An antibody Fv against the endonuclease RelE

The starting design is an antibody Fv that sits with loops from both chains across the strands and loops of RelE, the mRNA-degrading toxin of the RelBE toxin-antitoxin system. All structures and outcomes here are computed predictions, untested by experiment.

Target: MSEWDWELTDTARRDFDGLDEHARDRIASKLNEIVTDEWRDPPDHLEPLQGTPHQKLRVGPFRLGCRTDRTEHVLYVLRIRKRGGDAYRSDDD

Starting design: VH: QVQLVQSGAEVKKPGASVKVSCKASGYTFTYSVMHWVRQAPGQGLEWMGYIDLDWGRTSYHQNFKDRVTMTRDTSISTAYMELSRLRSDDTAVYYCARVGWRDGEGVGLDIWGQGTTVTVSS VL: DIVMSQSPSSLSASVGDRVTITCKSSQSLYDDLFLGNYLAWYQQKPGKSPKLLIYWASNRESGVPDRFSGSGSGTDFTLTISSLQPEDFATYYCQQDLNLLTFGQGTKLEIK

The predicted pose of the binder on its target:
Amino acid sequence: MSEWDWELTDTARRDFDGLDEHARDRIASKLNEIVTDEWRDPPDHLEPLQGTPHQKLRVGPFRLGCRTDRTEHVLYVLRIRKRGGDAYRSDDD
Amino acid sequence: QVQLVQSGAEVKKPGASVKVSCKASGYTFTYSVMHWVRQAPGQGLEWMGYIDLDWGRTSYHQNFKDRVTMTRDTSISTAYMELSRLRSDDTAVYYCARVGWRDGEGVGLDIWGQGTTVTVSS
Amino acid sequence: DIVMSQSPSSLSASVGDRVTITCKSSQSLYDDLFLGNYLAWYQQKPGKSPKLLIYWASNRESGVPDRFSGSGSGTDFTLTISSLQPEDFATYYCQQDLNLLTFGQGTKLEIK
């Protein structure tokens, strides 16, 4: 149980599947980097949203909402949003 | 049923310490953070700090930082708050409260313990 | 710390009245990743623990009557009770959890 994995929630899966192939590859590559890091635990790669169990991760123009589970060694991705799309939030459906 | 059950009332003298326990049931203890909030008689709610129940990491309000210690024992689903060097103005009801979850997102403090009255008498 | 200011500090009202309580934050509570405001409202009756009413500024917690509604965004938020009932006489608190956690000072709602 020493290796970490990442998983997408149903919401994050829908977000992920709506991205083009290049974006998906970038995000998966960054997540793989985080969970295979021998020196740092996943929360050390993330920006905490203090007072809540959530963290944030930036991957290029994308921002990921995350949560870690230390017992199961899983980094859960909860949401994926395009950062440059703030002016187009209604288009994220 | 999700519950937070706190330890019983305490009467302490100035300069002593108090340790309040908060036992969780009905949910996976480590999925949330636990906040500690106190309320002096006739006063509002005062946030003291939180502990991440999975990682054990803490953050304390500046007013309590040098006197408070928050810990947990995941094997018995119990969080603890210890306040040292007690003063008469620490007389209050002390609450534990968890951050709730809705649709995979954290929400406000959805479950509160019943409160623990700590009386510091000179 | 993000400062939370409630208004009024207290008010008296009659059963059936429409009541409005406001809460202002010193910083925006909006988070553009989760597309929401990190603002909650609580009700507390004497001798009882606080009870969550509203989260994310406008979402009613399960079991909360629909006469309670929250609105606002950014720094300005409102809790409204559309037709006051006898069981609604209590103290109400707003709370932010965008950065650590801060409560407003409370609003005591009393029967006239």

Numbering is sequential along each chain and follows no antibody scheme. In the middle of the site, the target loop from L49 to H54 is surrounded by heavy V33, H35, Y50, V99 and W101 and light Y38 and L100. On one flank, heavy W55 in CDR-H2 lies against target W4, D41, P43 and R70. On the other, light L33, F34 and L35 in CDR-L1 cover a basic stretch of sheet, where light D31 and D32 form salt bridges with target K56 and R63, respectively. Each round modifies the best design so far, called the reference.

Round 1 combines heavy D54->Y with light F34->H and is predicted to destabilize the complex. In the reference, heavy D54 hydrogen-bonds to target R70, while light F34 rests against target L49, H54, G65 and R79. The variant cannot be placed reliably, so its contacts are unknown. Tyrosine may be too bulky for the first site, or histidine too polar for the second.

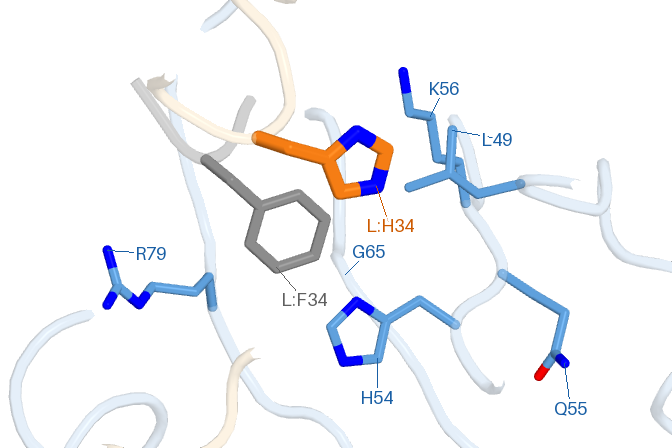
Light F34->H overlaid on the reference pose near target L49, H54, G65 and R79, with the old side chain gray, the new one orange and target residues blue. Only one of the repeated predictions is pictured each time, with dashes for its possible hydrogen bonds; the text follows the consensus of the predictions, so the two can differ.

In round 2, heavy V99->I and light D32->Y together are predicted to be deleterious. The valine, in CDR-H3, touches target P53, and the aspartate pairs with target R63. No dependable pose emerges, but tyrosine cannot supply the charge for that salt bridge, and isoleucine may crowd the proline.

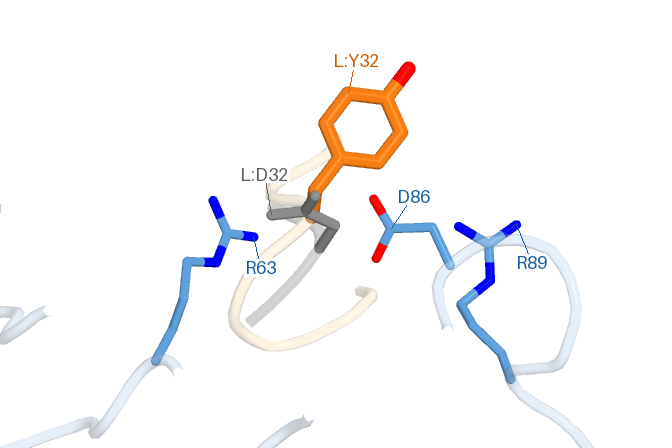
Light D32->Y overlaid on the reference pose, with target R63, D86 and R89.

Heavy W55->I and light L98->Y, in round 3, are predicted to destabilize the complex. Besides its broad packing, the tryptophan hydrogen-bonds to target T68, whereas light L98 in CDR-L3 only grazes target L49 and Q50. The variant's placement is uncertain. Losing the indole seems the likelier cause, since isoleucine has neither its flat surface nor its donor group.

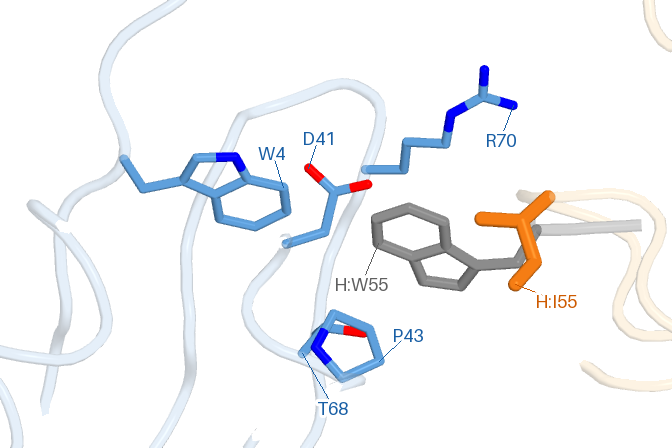
Heavy W55->I overlaid on the reference pose among target W4, D41, P43, T68 and R70.

Round 4 tries heavy W55->Q with light L100->Q, a pair predicted to be deleterious. The leucine, in CDR-L3, lies against target Q50 in the reference. Glutamine could in principle replace the tryptophan's hydrogen bond, though hardly its packing. Without a trustworthy pose, I cannot say what either glutamine does.

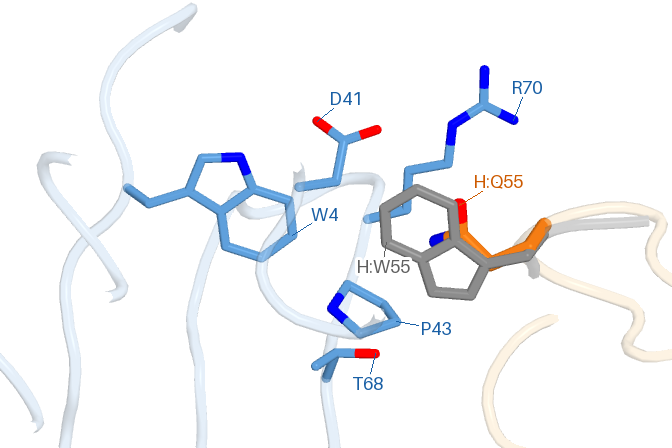
Heavy W55->Q superposed on the reference, with target W4, P43, T68 and R70.

For round 5, heavy H35->S is paired with light L35->Q, and the prediction is a less stable complex. The histidine, in CDR-H1, touches target G51 and hydrogen-bonds to its backbone, while the leucine leans on target R81. The new pose is unresolved. Serine may be too short to reach that backbone, and glutamine may cover the arginine's aliphatic stem less well.

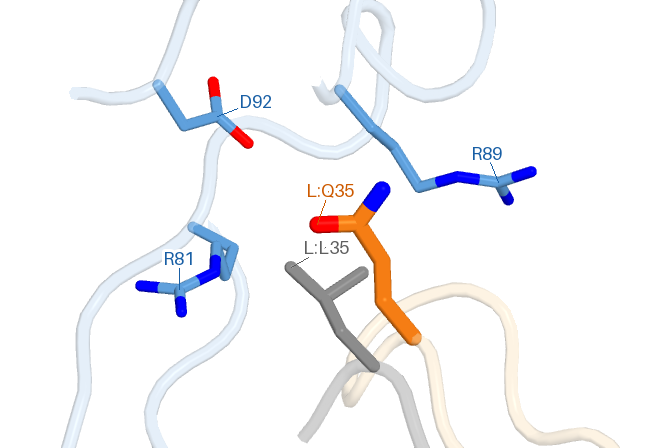
Light L35->Q superposed on the reference near target R81, R89 and D92.

Round 6, heavy W55->D with heavy V99->W, is also predicted to be deleterious. Again the Fv has no well-defined position. Aspartate would replace a broad aromatic contact with a small negative group near target D41, and tryptophan would need far more room than valine beside target P53. Either could be responsible.

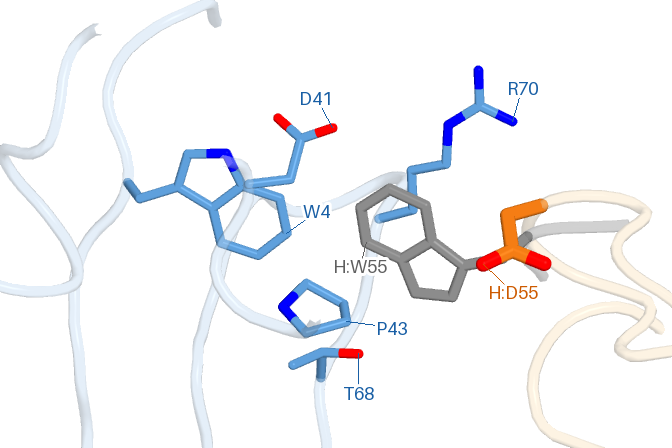
Heavy W55->D overlaid on the reference pose beside target W4, D41, P43 and R70.

In round 7, heavy D54->T and heavy E105->T are predicted to destabilize the complex. The aspartate engages target R70, and the CDR-H3 glutamate lightly touches target H54 and R79. Removing acidic groups near these arginines may be costly, although the variant's pose is too uncertain to show it.

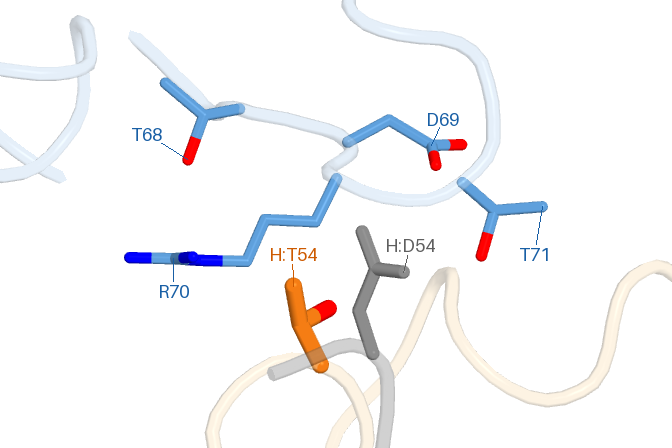
Heavy D54->T beside target T68, D69, R70 and T71.

Round 8 makes the single substitution heavy V33->N, which is predicted to be neutral. This CDR-H1 position trades packing against target T52 for a hydrogen bond to its backbone, while the salt bridge from light D32 to target R63 disappears. The gain and losses may roughly cancel. The starting design remains the reference.

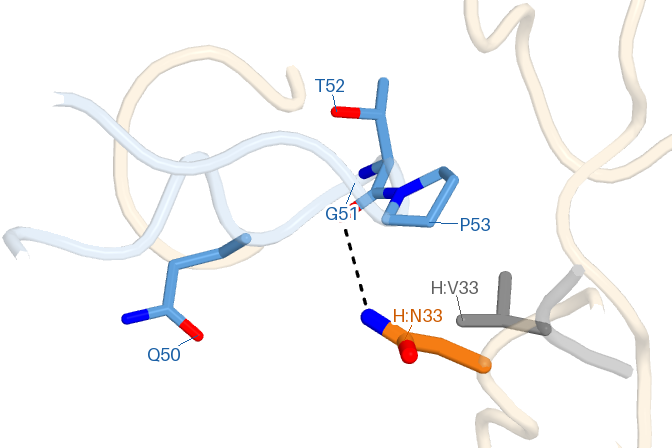
Heavy V33->N with target Q50, G51, T52 and P53.

Light L33->E with light Y38->F, in round 9, is predicted to be deleterious. The leucine lies across target K56, R63, L64 and R81, and the tyrosine meets target L49 and T52. Glutamate looks attractive among so many positive charges, but lysine and arginine also have long nonpolar stems that may prefer leucine. With no reliable pose, and the tyrosine hydroxyl removed too, that remains a guess.

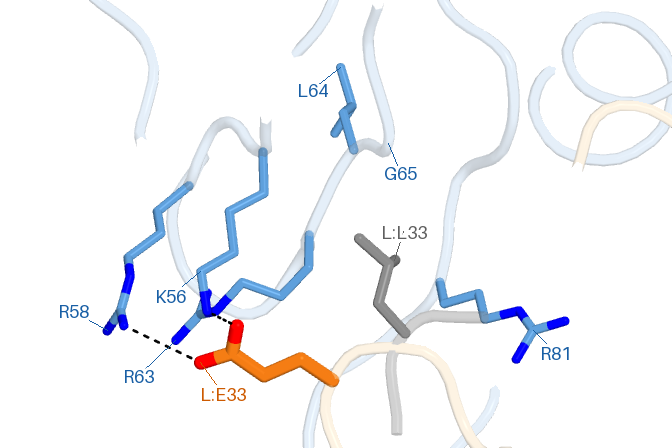
Light L33->E among target K56, R63, L64 and R81.

Round 10 introduces light Y38->R and light L100->G, which are predicted to stabilize the complex. The tyrosine's packing on target L49 and T52 gives way to a glancing arginine contact with T52, and glycine scarcely reaches target Q50, where leucine had packed. Light D31 also loses its salt bridge to target K56. These thinner contacts do not explain the gain. Both substitutions pass into the new reference.

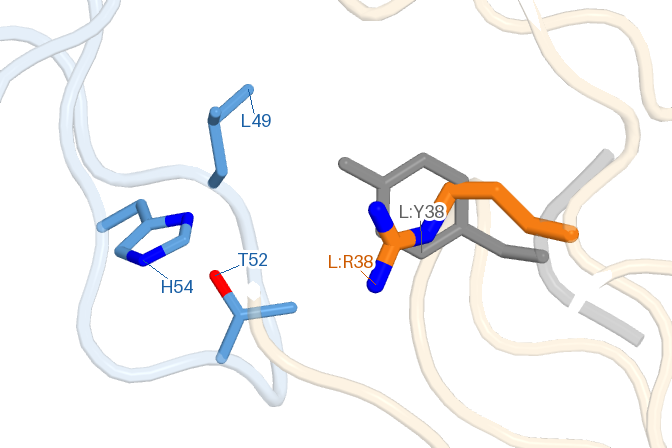
Light Y38->R near target L49, T52 and H54.

In round 11, heavy D54->S alone is predicted to destabilize the complex. Serine removes a close approach of like charges with target D69 and keeps the main-chain hydrogen bond to target R70. However, it loses the aspartate's packing on R70 and its bond to the R70 backbone, and light D32 loses its salt bridge with target R63. The aspartate's fit apparently outweighs the repulsion, which is consistent with rounds 1 and 7.

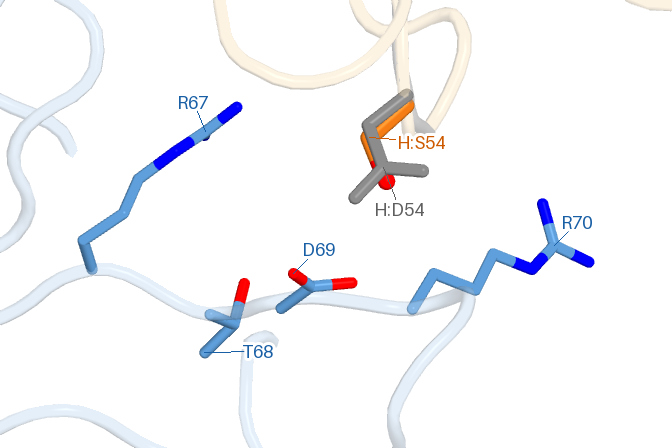
Heavy D54->S beside target R67, T68, D69 and R70.

Light D97->S and light L101->I, in round 12, are predicted to leave stability about unchanged. Both sit in CDR-L3. The aspartate skims target Q50 and T52, serine skims only Q50, and neither residue at light 101 makes a persistent target contact. There seems little to gain or lose here, and the pair is not kept.

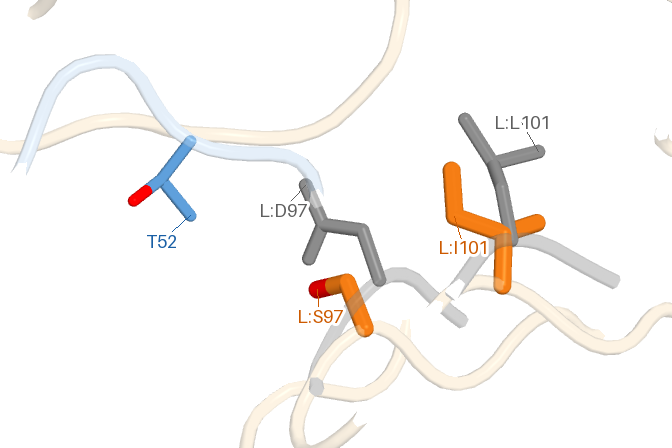
Light D97->S and light L101->I, shown with target T52.

Round 13 tests heavy G104->F, and it is predicted to be beneficial. The CDR-H3 glycine offers only a backbone hydrogen bond to target H54. Phenylalanine keeps that, adds a backbone bond to target R67, and settles against target T9, Y76 and L78. Covering this largely nonpolar patch probably more than repays the loss of heavy W101's packing on target P53 and R67. This variant becomes the reference.

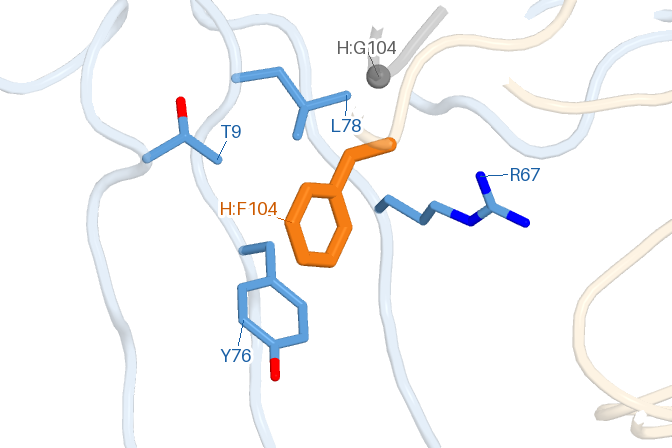
Heavy G104->F with target T9, R67, Y76 and L78.

In round 14, heavy D103->G and light G100->Q are predicted to stabilize the complex. Heavy 103 has no lasting target contact before or after, and glutamine at light 100, like glycine, only brushes target Q50. The visible gain lies elsewhere, as heavy Y31 now rests on target R67. Glycine might let CDR-H3 relax around the neighboring phenylalanine, but neither substitution can be credited alone. Both are carried forward.

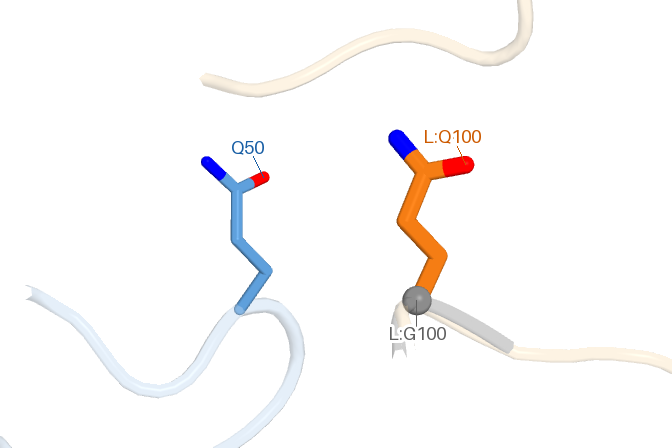
Light G100->Q beside target Q50.

Round 15 combines heavy V33->N with light Q100->G and is predicted to be strongly deleterious. The valine now packs against both target T52 and P53, and asparagine exchanges this for a hydrogen bond to the T52 backbone. Light 100 stays marginal to target Q50, while light F34 loses its backbone bond to target R79. Since heavy V33->N was neutral in round 8, the valine may matter more in this setting, or the glutamine may contribute more than its contacts suggest.

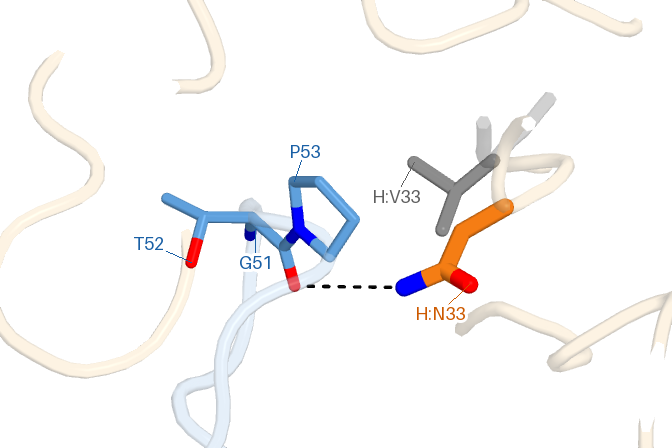
Heavy V33->N next to target G51, T52 and P53.

Heavy V99->I, on its own in round 16, is predicted to destabilize the complex severely. Isoleucine still touches target P53, yet the backbone bond from light F34 to target R79 is again lost. So large a penalty for one added carbon suggests a tight fit, where extra bulk shifts the Fv on the target. That would also fit rounds 2 and 6.

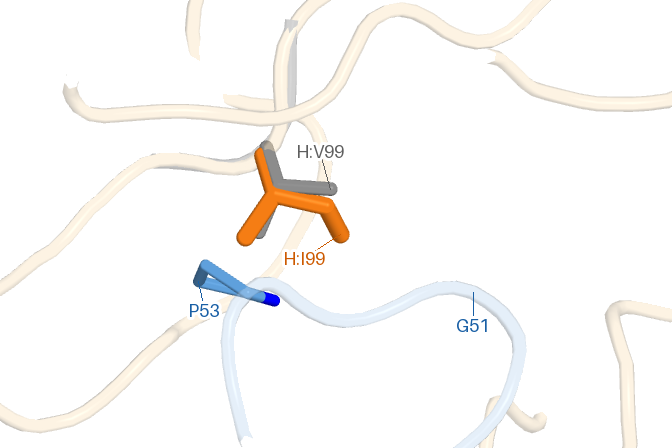
Heavy V99->I next to target G51 and P53.

The best design overall comes from round 14 and differs from the start by heavy D103->G, heavy G104->F, light Y38->R and light L100->Q. It is predicted to form a much more stable complex than the starting design, although confidence in the modelled interface is only moderate.

Final design: VH: QVQLVQSGAEVKKPGASVKVSCKASGYTFTYSVMHWVRQAPGQGLEWMGYIDLDWGRTSYHQNFKDRVTMTRDTSISTAYMELSRLRSDDTAVYYCARVGWRGFEGVGLDIWGQGTTVTVSS VL: DIVMSQSPSSLSASVGDRVTITCKSSQSLYDDLFLGNRLAWYQQKPGKSPKLLIYWASNRESGVPDRFSGSGSGTDFTLTISSLQPEDFATYYCQQDLNQLTFGQGTKLEIK

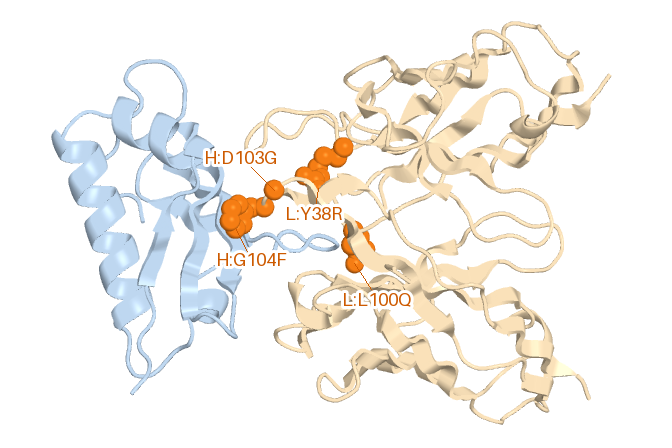
The whole final complex, with the target pale blue, the binder pale orange and side chains that differ from the start as orange spheres.

Against RelE, the predictions favor a close fit around the central loop, with large nonpolar side chains on either side. The clearest gain is an aromatic ring at heavy 104, covering target T9, Y76 and L78 and, in the final design, R67. At the center, they favor compact valines at heavy 99 and, less certainly, heavy 33, with heavy H35 and Y50 hydrogen-bonding to the backbone of target G51. In CDR-H2, they favor aspartate at heavy 54 against target R70 and tryptophan at heavy 55 against target W4 and P43.

On the basic sheet, the favored arrangement is hydrophobic light L33, F34 and L35, edged by acidic light D32 and heavy E105, which pair with target R63 and R79. Support for these residues, as for heavy H35 and W55, comes only from contacts and paired substitutions. Light R38, light Q100 and heavy G103 also arrive in pairs, and have no clear contact role. The predictions argue against adding bulk at heavy 99, shrinking heavy W55, making the hydrophobic CDR-L1 residues polar, or removing heavy D54 merely because a like charge sits nearby.